Designing a minibinder for a bacterial DUF2190 family protein

The target was a bacterial DUF2190 family protein, or possibly one domain of it: MKSSFVYDESFRATADYSTKQYYAMKLGAEDYVTLAAAATDRCVGVLQNKPAAAGRGANVRILGITQAISDGSGTAIAVGDYVGPNSSGKMVKKATADYNAMGLALQASSADGTIIRVLLMPGAWFRTAGG

The starting design was a 78-residue minibinder: GDDDDDDEVRALFRFFMAMLKRFLKVLPPPHREEMMRLYRKFMKRHKERGEDDDEDIEEELREMMKEFMKVLRKILKS

In silico complex, binder last:
């Protein structure tokens, strides 16, 4: 039998994120999460459900394999690339010195909006080029 | 679970601990000190449980993630 261990946590949504399933989320005030809005955002994980209003439960995956929306249209994402948010909360390729990487791409992306599998690495956003 | 699940959980545990060790190298001192205490606690707890109890490994990882998230929330809020 095959199953993948994941660690999800329940937060509160700051807004209607019903169209933002599989987007990168950052911590807001208290136990809230909000959609990533800048390429430099340090995100906690990837949204798994579709909270339809502020205050609704947001299930966020923090560790393990997740589906994640990507944008590989500008710089293609290859398997094994570090990925993290762009200004819309989609996964884009991150340089090795980029502190805001969220995980490793397990599938390639050459287009905007492609859902790919990502192995999430909590804490990766504190990486440096020297390791 | 069966052997495939146990191997995957062990791999994730090793991955998490390696990532945590790297995390310690880049954190500023107040956060590094708190994360270092957590790292040492996880290493001690894992050593005491032994490696032949696979259900304990998954439960251990979930408990570790809960504790890690408490520290991470402080860091991300700062």
């Amino acid at each position: 039998m095959k199953s993948s261990f994941v660690y999800d946590e329940s937060f509160r949504a700051t807004a209607d994120y019903s169209t933002k399933q599989y987007y990168a989320m950052k911590l807001g005030a208290e136990d809230y999460v909000t959609l990533a809005a800048a390429a430099t955002d340090r995100c906690v994980g990837v949204l798994q459900n579709k909270p339809a209003a502020a205050g609704r439960g947001a299930n966020v995956r923090i560790l393990g394999i997740t589906q994640a929306i990507s944008d590989g249209s500008g710089t293609a994402i290859a398997v094994g690339d570090y990925v993290g948010p762009n200004s819309s909360g989609k996964m884009v390729k991150k340089a090795t010195a980029d502190y805001n990487a969220m995980g490793l791409a397990l599938q390639a992306s050459s287009a905007d909006g492609t859902i790919i599998r990502v192995l999430l690495m909590p804490g990766a956003w504190f990486r440096t080029a020297g390791g | 679970g069966d052997d495939d699940d146990d191997d995957e959980v062990r791999a994730l545990f090793r991955f998490f601990m390696a990532m945590l060790k790297r995390f310690l190298k880049v954190l500023p001192p107040p956060h590094r000190e708190e994360m270092m205490r957590l790292y040492r606690k996880f290493m001690k707890r894992h050593k005491e449980r032994g490696e032949d109890d696979d259900e304990d490994i998954e439960e251990e990882l979930r408990e570790m993630m809960k504790e890690f998230m408490k520290v991470l929330r402080k860091i991300l809020k700062s």

It sat on the target mainly through its first and third helices. The first ran from the target's Ser3 and Phe5 to the loop holding Met121, Pro122 and Phe126. The third lay across the target's Phe5, Tyr7, Ile62, Leu63 and Trp125, with binder Arg73 forming salt bridges to Glu9 and Asp31.

All structures and binding effects here were computed, not measured. Each mutant was built from, and compared with, the best design so far, called the parent sequence.

Mutant 1. The binder bearing arginine 62 to histidine and arginine 73 to asparagine was predicted to stick less well than the parent sequence. In the third helix, Arg62 had rested against the target's Phe5, and Arg73 had supplied the salt bridges. The mutant could not be placed reliably, perhaps because the shorter side chains lacked arginine's reach and charge.

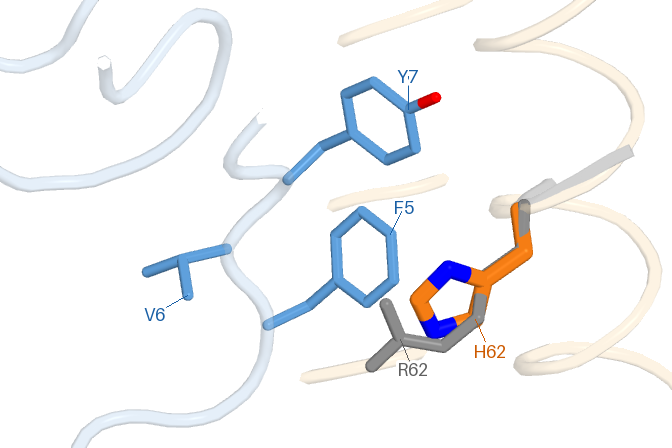
Arginine 62 to histidine near the target's Phe5, Val6 and Tyr7, with the old side chain gray, the new one orange and the target blue. In every panel, a dashed line is a polar contact in that particular model; a bond that most other predictions lack is treated as absent in the text.

Mutant 2. Per the model, phenylalanine 68 to valine with leucine 76 to valine probably lowered affinity. These third-helix residues had covered the target's Pro122 and its Leu27 and Trp125, respectively. No dependable binding position emerged. Valine is smaller than either and less suited to a helix.

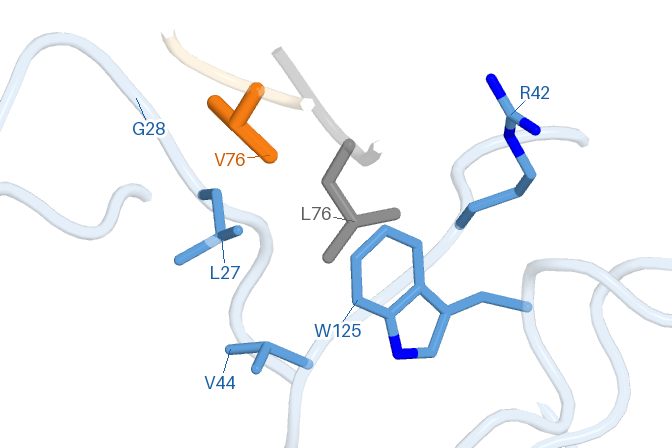
Leucine 76 to valine, with the target's Leu27, Val44 and Trp125.

Mutant 3. With aspartate 5 to glutamate and phenylalanine 23 to methionine, both in the first helix, predicted affinity was higher, and this became the parent sequence. Glu5 only grazed the target's Ser3, whose backbone Asp5 had hydrogen-bonded. Met23 kept the contacts with the target's Gly123 and Phe126, while binder Leu76 gained one with Arg42. Flexible methionine may have fitted the loop better, though neither change was tested alone.

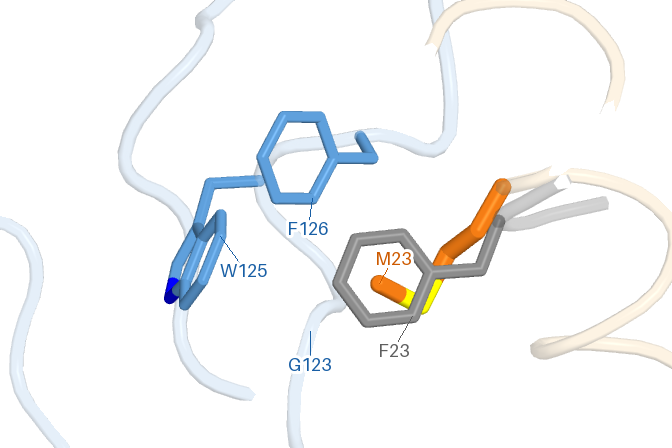
Phenylalanine 23 to methionine, with the target's Gly123, Trp125 and Phe126.

Mutant 4. After leucine 12 to tyrosine and phenylalanine 68 to valine, the modelled interaction lost a great deal of strength, and its geometry became uncertain. Leu12, in the first helix, had nestled against the target's Phe5 and Leu63. Tyrosine may have crowded that spot, while valine again removed the ring beside the target's Pro122.

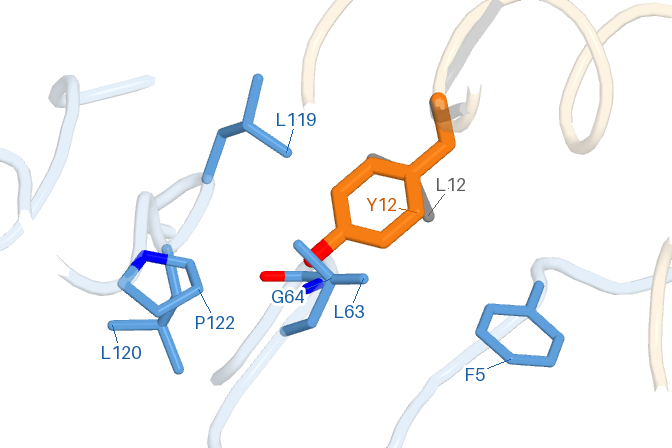
Leucine 12 to tyrosine, laid onto the parent's pose, with the target's Phe5, Leu63 and Gly64.

Mutant 5. The binder carrying glutamate 5 to serine and phenylalanine 68 to leucine was expected to hold on less well than its parent. Position 5 traded a faint contact with the target's Ser3 for one with Lys2. Leu68 only brushed the target's Pro122, suggesting that greasiness could not replace a flat ring against proline.

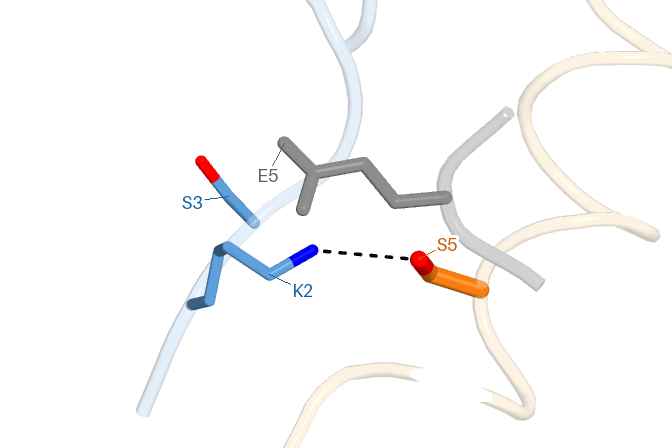
Glutamate 5 to serine, with the target's Lys2 and Ser3.

Mutant 6. In the model, glycine 1 to serine, methionine 19 to alanine and valine 26 to arginine together probably boosted affinity, and all were carried forward. Position 1 stayed clear of the target. In the first helix, Met19 had skimmed the target's Pro122 and Gly123, whereas Ala19 settled against Met121, possibly letting the helix sit closer. Arg26 lay along the target's Arg127, instead of valine's partners Phe126 and Thr128.

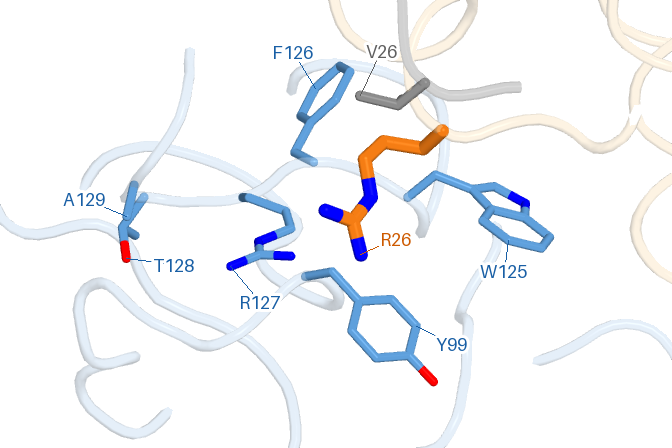
Valine 26 to arginine, with the target's Phe126, Arg127 and Thr128.

Mutant 7. For methionine 23 to glutamate, arginine 26 to glutamine and arginine 62 to lysine, computed affinity was far lower. Binder Glu23 gained a salt bridge to the target's Arg127, but Gln26 hardly reached that residue. Lys62 kept arginine's contacts with the target's Phe5 and Tyr7. Elsewhere contacts shifted, with binder Leu12 leaving Leu63 and Phe68 moving from Pro122 to Trp125. A charge beside the largely nonpolar loop may have unsettled the fit.

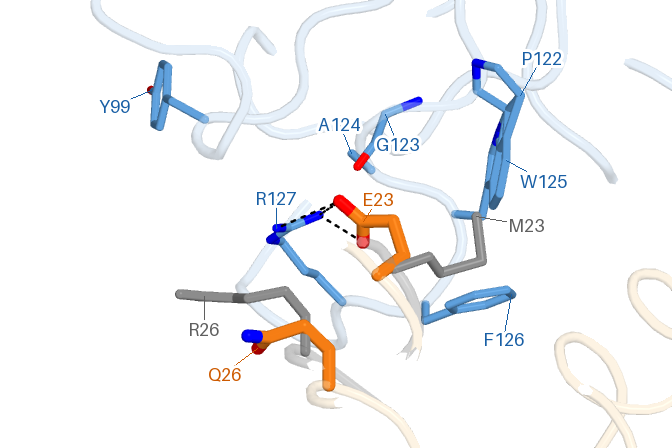
Methionine 23 to glutamate and arginine 26 to glutamine, with the target's Gly123, Phe126 and Arg127.

Mutant 8. With aspartate 4 to glutamate and leucine 76 to histidine, the predicted interaction gained strength, giving a new parent sequence. Position 4 had no lasting target contact either way. Leu76 had touched the target's Leu27, Arg42 and Trp125; His76 kept Leu27 and hydrogen-bonded to the backbone of Gly28. That bond plausibly helped, even as binder Arg26 lost touch with Arg127.

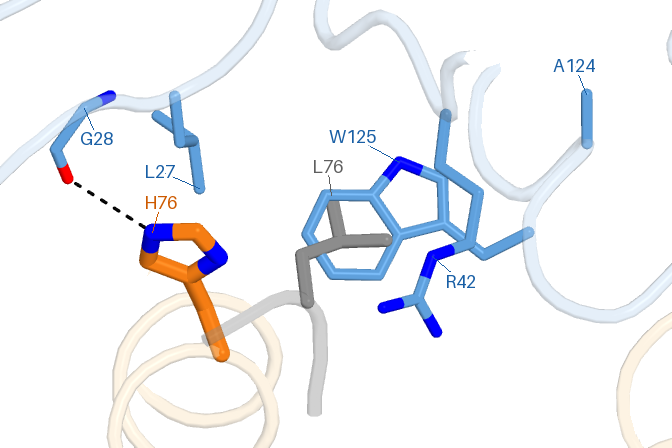
Leucine 76 to histidine, with the target's Leu27, Gly28 and Trp125.

Mutant 9. The binder with methionine 69 to tyrosine was predicted to stick far less well than its parent. From the third helix, Met69 had fitted against the target's strand residues Glu9, Val44 and Ile62. The model found no convincing placement for the mutant, suggesting that a rigid ring was too bulky here.

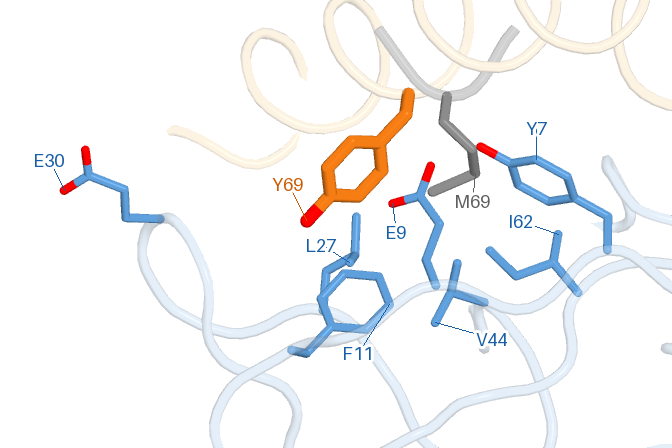
Methionine 69 to tyrosine, laid onto the parent's pose, with the target's Glu9, Val44 and Ile62.

Mutant 10. According to the model, phenylalanine 16 to leucine with leucine 27 to valine probably cut affinity sharply. Binder position 16, in the first helix, still met the target's Pro122, and position 27, in the following loop, still met Phe126. Smaller side chains may have covered less surface, but the contacts did not explain so large a drop.

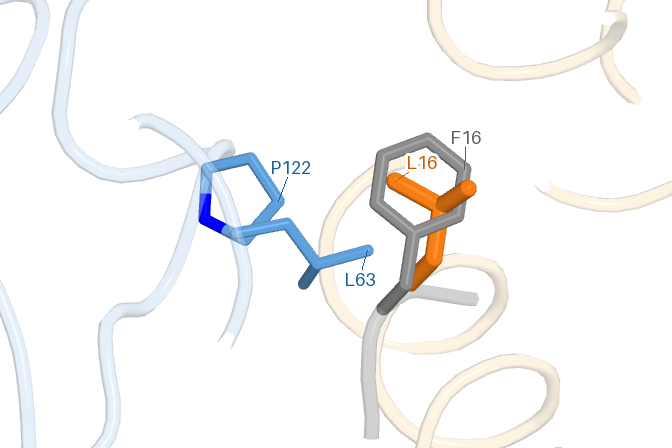
Phenylalanine 16 to leucine, with the target's Leu63 and Pro122.

Mutant 11. With methionine 69 to leucine and leucine 72 to isoleucine, expected affinity was lower. Binder Leu69 exchanged the target's Val44 for Phe11, and Ile72 stayed against Trp125. Nearby, binder Arg73 lost its salt bridge to Glu9 and hydrogen-bonded to the backbone of Glu30. The differently branched side chains may have nudged the third helix.

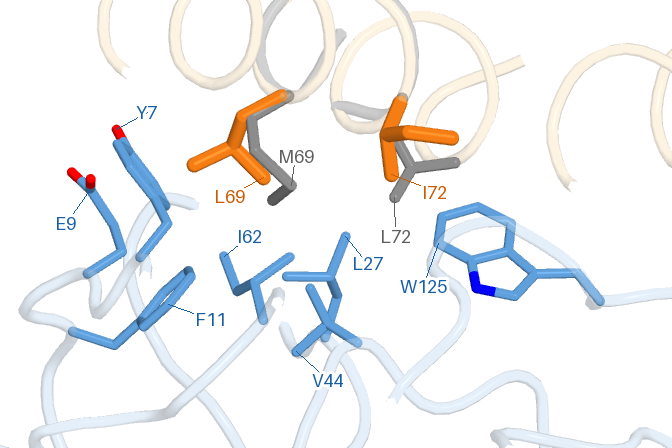
Methionine 69 to leucine and leucine 72 to isoleucine, with the target's Phe11, Val44, Ile62 and Trp125.

Mutant 12. After phenylalanine 15 to proline, phenylalanine 16 to tryptophan and proline 28 to leucine, the computed interaction was much weaker, with no trustworthy pose. Phe15 had covered the target's Leu104, Leu119, Leu120 and Met121, while Phe16 met Pro122 and Pro28 met Phe126. Proline within the first helix was a natural suspect, since it disrupts backbone hydrogen bonding.

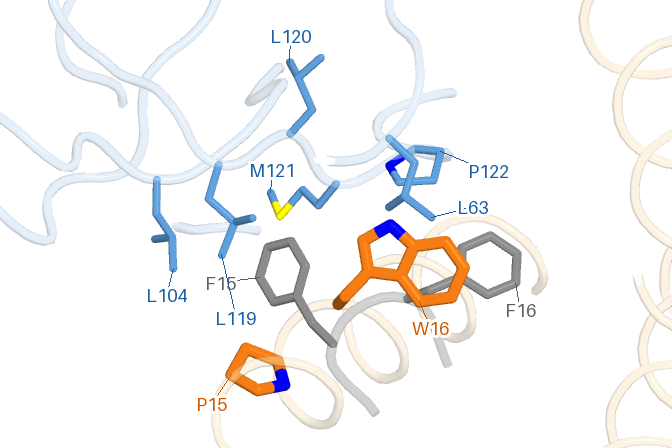
Phenylalanine 15 to proline and phenylalanine 16 to tryptophan, laid onto the parent's pose, with the target's Leu104, Leu119, Met121 and Pro122.

Mutant 13. The binder bearing leucine 61 to asparagine and leucine 72 to isoleucine was predicted to hold on far less well, and it adopted a different pose. Asn61 hydrogen-bonded to the target's Tyr82, abandoning Phe5 and Leu63, while Ile72 moved from Trp125 to Phe5 and Ile65. Polar asparagine probably suited the original greasy patch poorly.

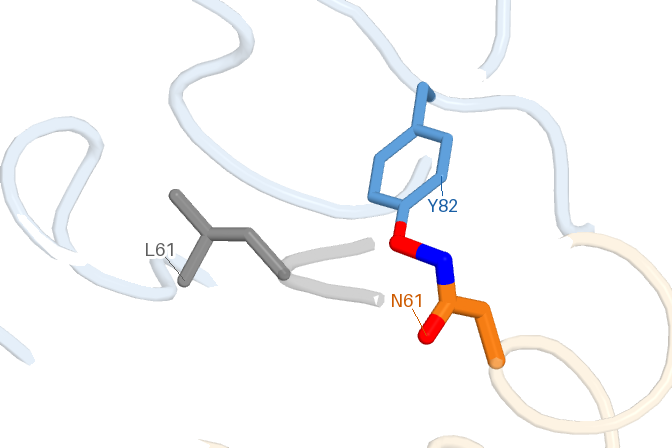
Leucine 61 to asparagine beside the target's Tyr82, with the old binder laid onto the new pose.

Mutant 14. Per the model, phenylalanine 68 to tyrosine probably raised affinity, and it joined the parent sequence. The ring stayed against the target's Pro122. Tyrosine's electron-rich ring often pairs well with proline, though no new contact accounted for the gain.

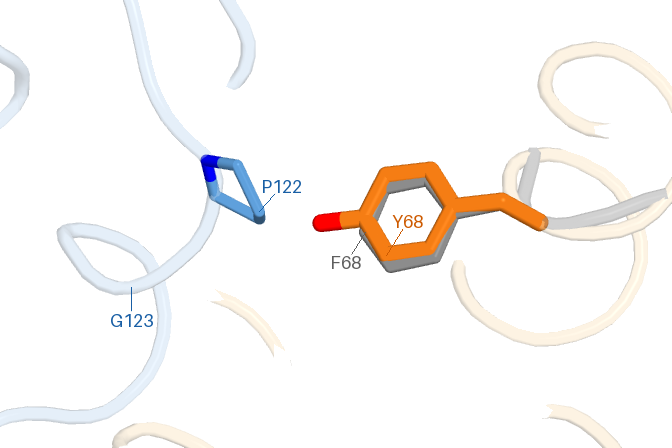
Phenylalanine 68 to tyrosine, with the target's Pro122 and Gly123.

Mutant 15. For aspartate 2 to arginine with tyrosine 68 to histidine, predicted affinity was lower. Position 2 remained off the interface. His68 still met the target's Pro122, but binder Phe15 lost Leu120 and Arg73 lost Phe11. The smaller, more polar ring may have made a poorer seat for proline.

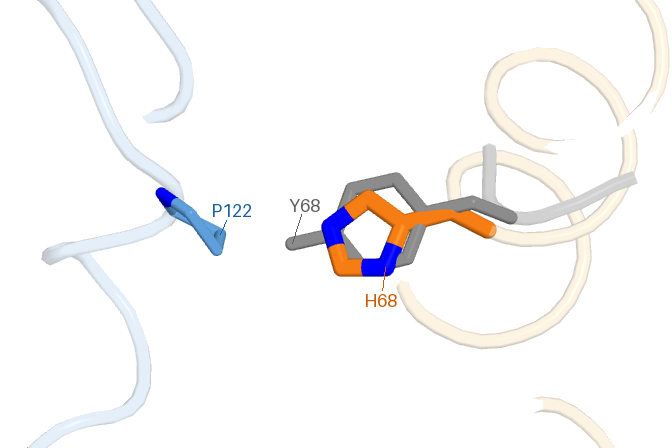
Tyrosine 68 to histidine, with the target's Pro122.

Mutant 16. With leucine 27 to isoleucine and histidine 76 to glutamine, the modelled interaction lost strength. Binder Ile27 fell away from the target's Phe126. Gln76 still touched the target's own Leu27 but lost Trp125 and the Gly28 hydrogen bond. Binder Phe15 again lost Leu120, and Arg73 lost Phe11. Polarity alone apparently could not stand in for histidine.

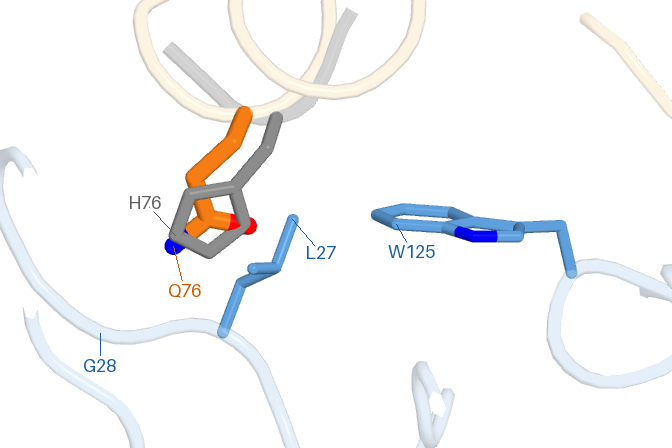
Histidine 76 to glutamine, with the target's Leu27, Gly28 and Trp125.

Mutant 17. The binder with glutamate 8 to phenylalanine, phenylalanine 15 to isoleucine and arginine 73 to lysine was expected to stick about as well as its parent, which was kept. In the first helix, Glu8 had grazed the target's Ser3 and Ser4, whereas Phe8 reached Ser3, Phe5, Ile65 and Leu119. Ile15 retained only Leu119 and Met121, and Lys73 preserved the Glu9 salt bridge. Binder Glu5 gained hydrogen bonds to Ser4 and Phe5, while Ala19 lost Met121 and Pro122. Gains and losses may have cancelled.

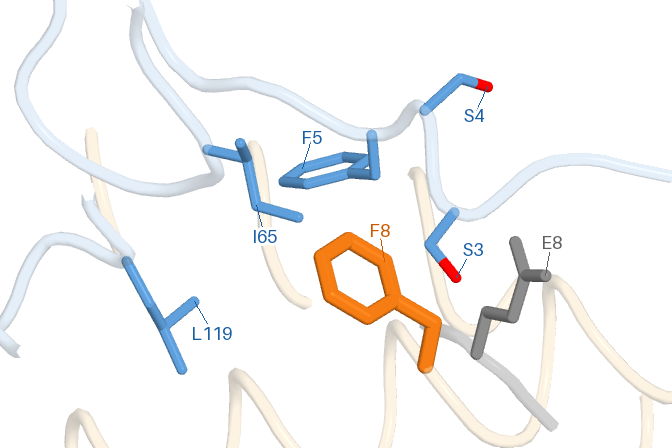
Glutamate 8 to phenylalanine, with the target's Ser3, Phe5, Ile65 and Leu119.

Mutant 18. In the model, alanine 18 to glutamate with glutamate 67 to isoleucine probably lowered affinity greatly. Neither helical position steadily touched the target, before or after. Yet binder Leu12 lost the target's Phe5, and Phe15 lost Leu104 and Leu119. The effect seemed indirect, perhaps a shift in the binder's own helices.

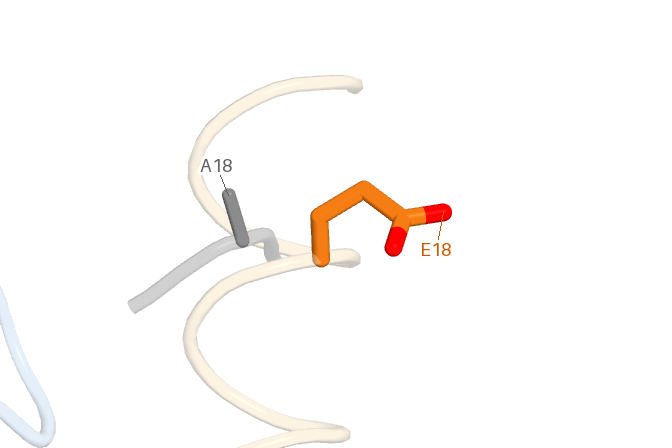
Alanine 18 to glutamate, with no target residue close enough to be drawn.

Mutant 19. With glutamate 8 to phenylalanine alone, predicted affinity was similar, and the parent sequence stayed. The ring met the target's Ser3, Phe5 and Ile65. Binder Glu5 gained a hydrogen bond to Ser4 and Val9 touched Phe5, while Phe15 lost Leu120. Extra contact at this edge seemed to buy little, which also suggested that Ile15 and Lys73 together had been roughly neutral.

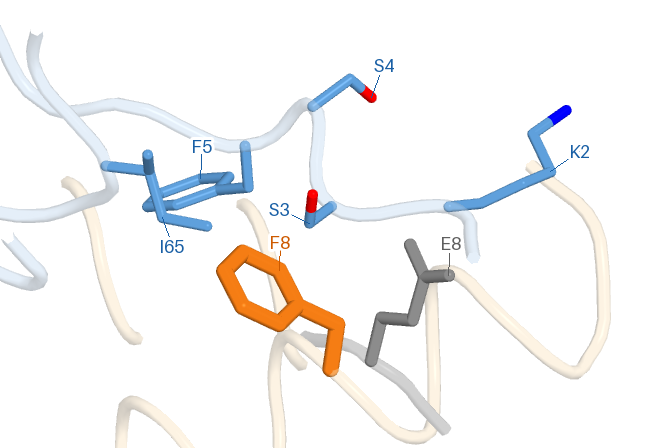
Glutamate 8 to phenylalanine, with the target's Ser3, Ser4, Phe5 and Ile65.

The best design overall was mutant 14: SDDEEDDEVRALFRFFMAALKRMLKRLPPPHREEMMRLYRKFMKRHKERGEDDDEDIEEELREMMKEYMKVLRKIHKS

It carried Ser1, Glu4, Glu5, Ala19, Met23, Arg26, Tyr68 and His76, and was predicted to bind far better than the start, through a confidently modelled interface. In that structure, binder Arg26 formed a salt bridge with the target's Asp98.

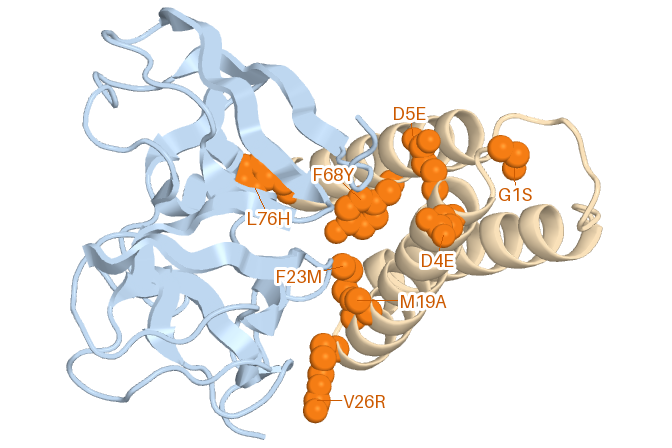
The final complex, with the target pale blue, the binder pale orange and side chains that differ from the start as orange spheres.

The predictions favored a mostly hydrophobic face on the binder's first and third helices. That meant leucines at 12 and 61 against the target's Phe5 and Leu63, a sizeable nonpolar residue at 15 against Leu119 and Met121, and flexible methionine at 69 against Val44 and Ile62. The target's Pro122 was best served by aromatic rings, phenylalanine at 16 and tyrosine at 68. Binder Ala19, Met23, Leu27 and Leu72 covered the loop from Met121 to Phe126. Favored polar partners were arginine at 26 near the target's Asp98, a long positive side chain at 73 for Glu9, and histidine at 76 for the Gly28 backbone.

The model clearly disfavored tyrosine at 69. On less certain evidence, because they came with other changes, it also argued against tyrosine at 12, proline at 15, glutamate at 23, asparagine at 61, smaller residues at 16 or 68, and assuming that positions off the interface, such as 18 and 67, could be changed freely.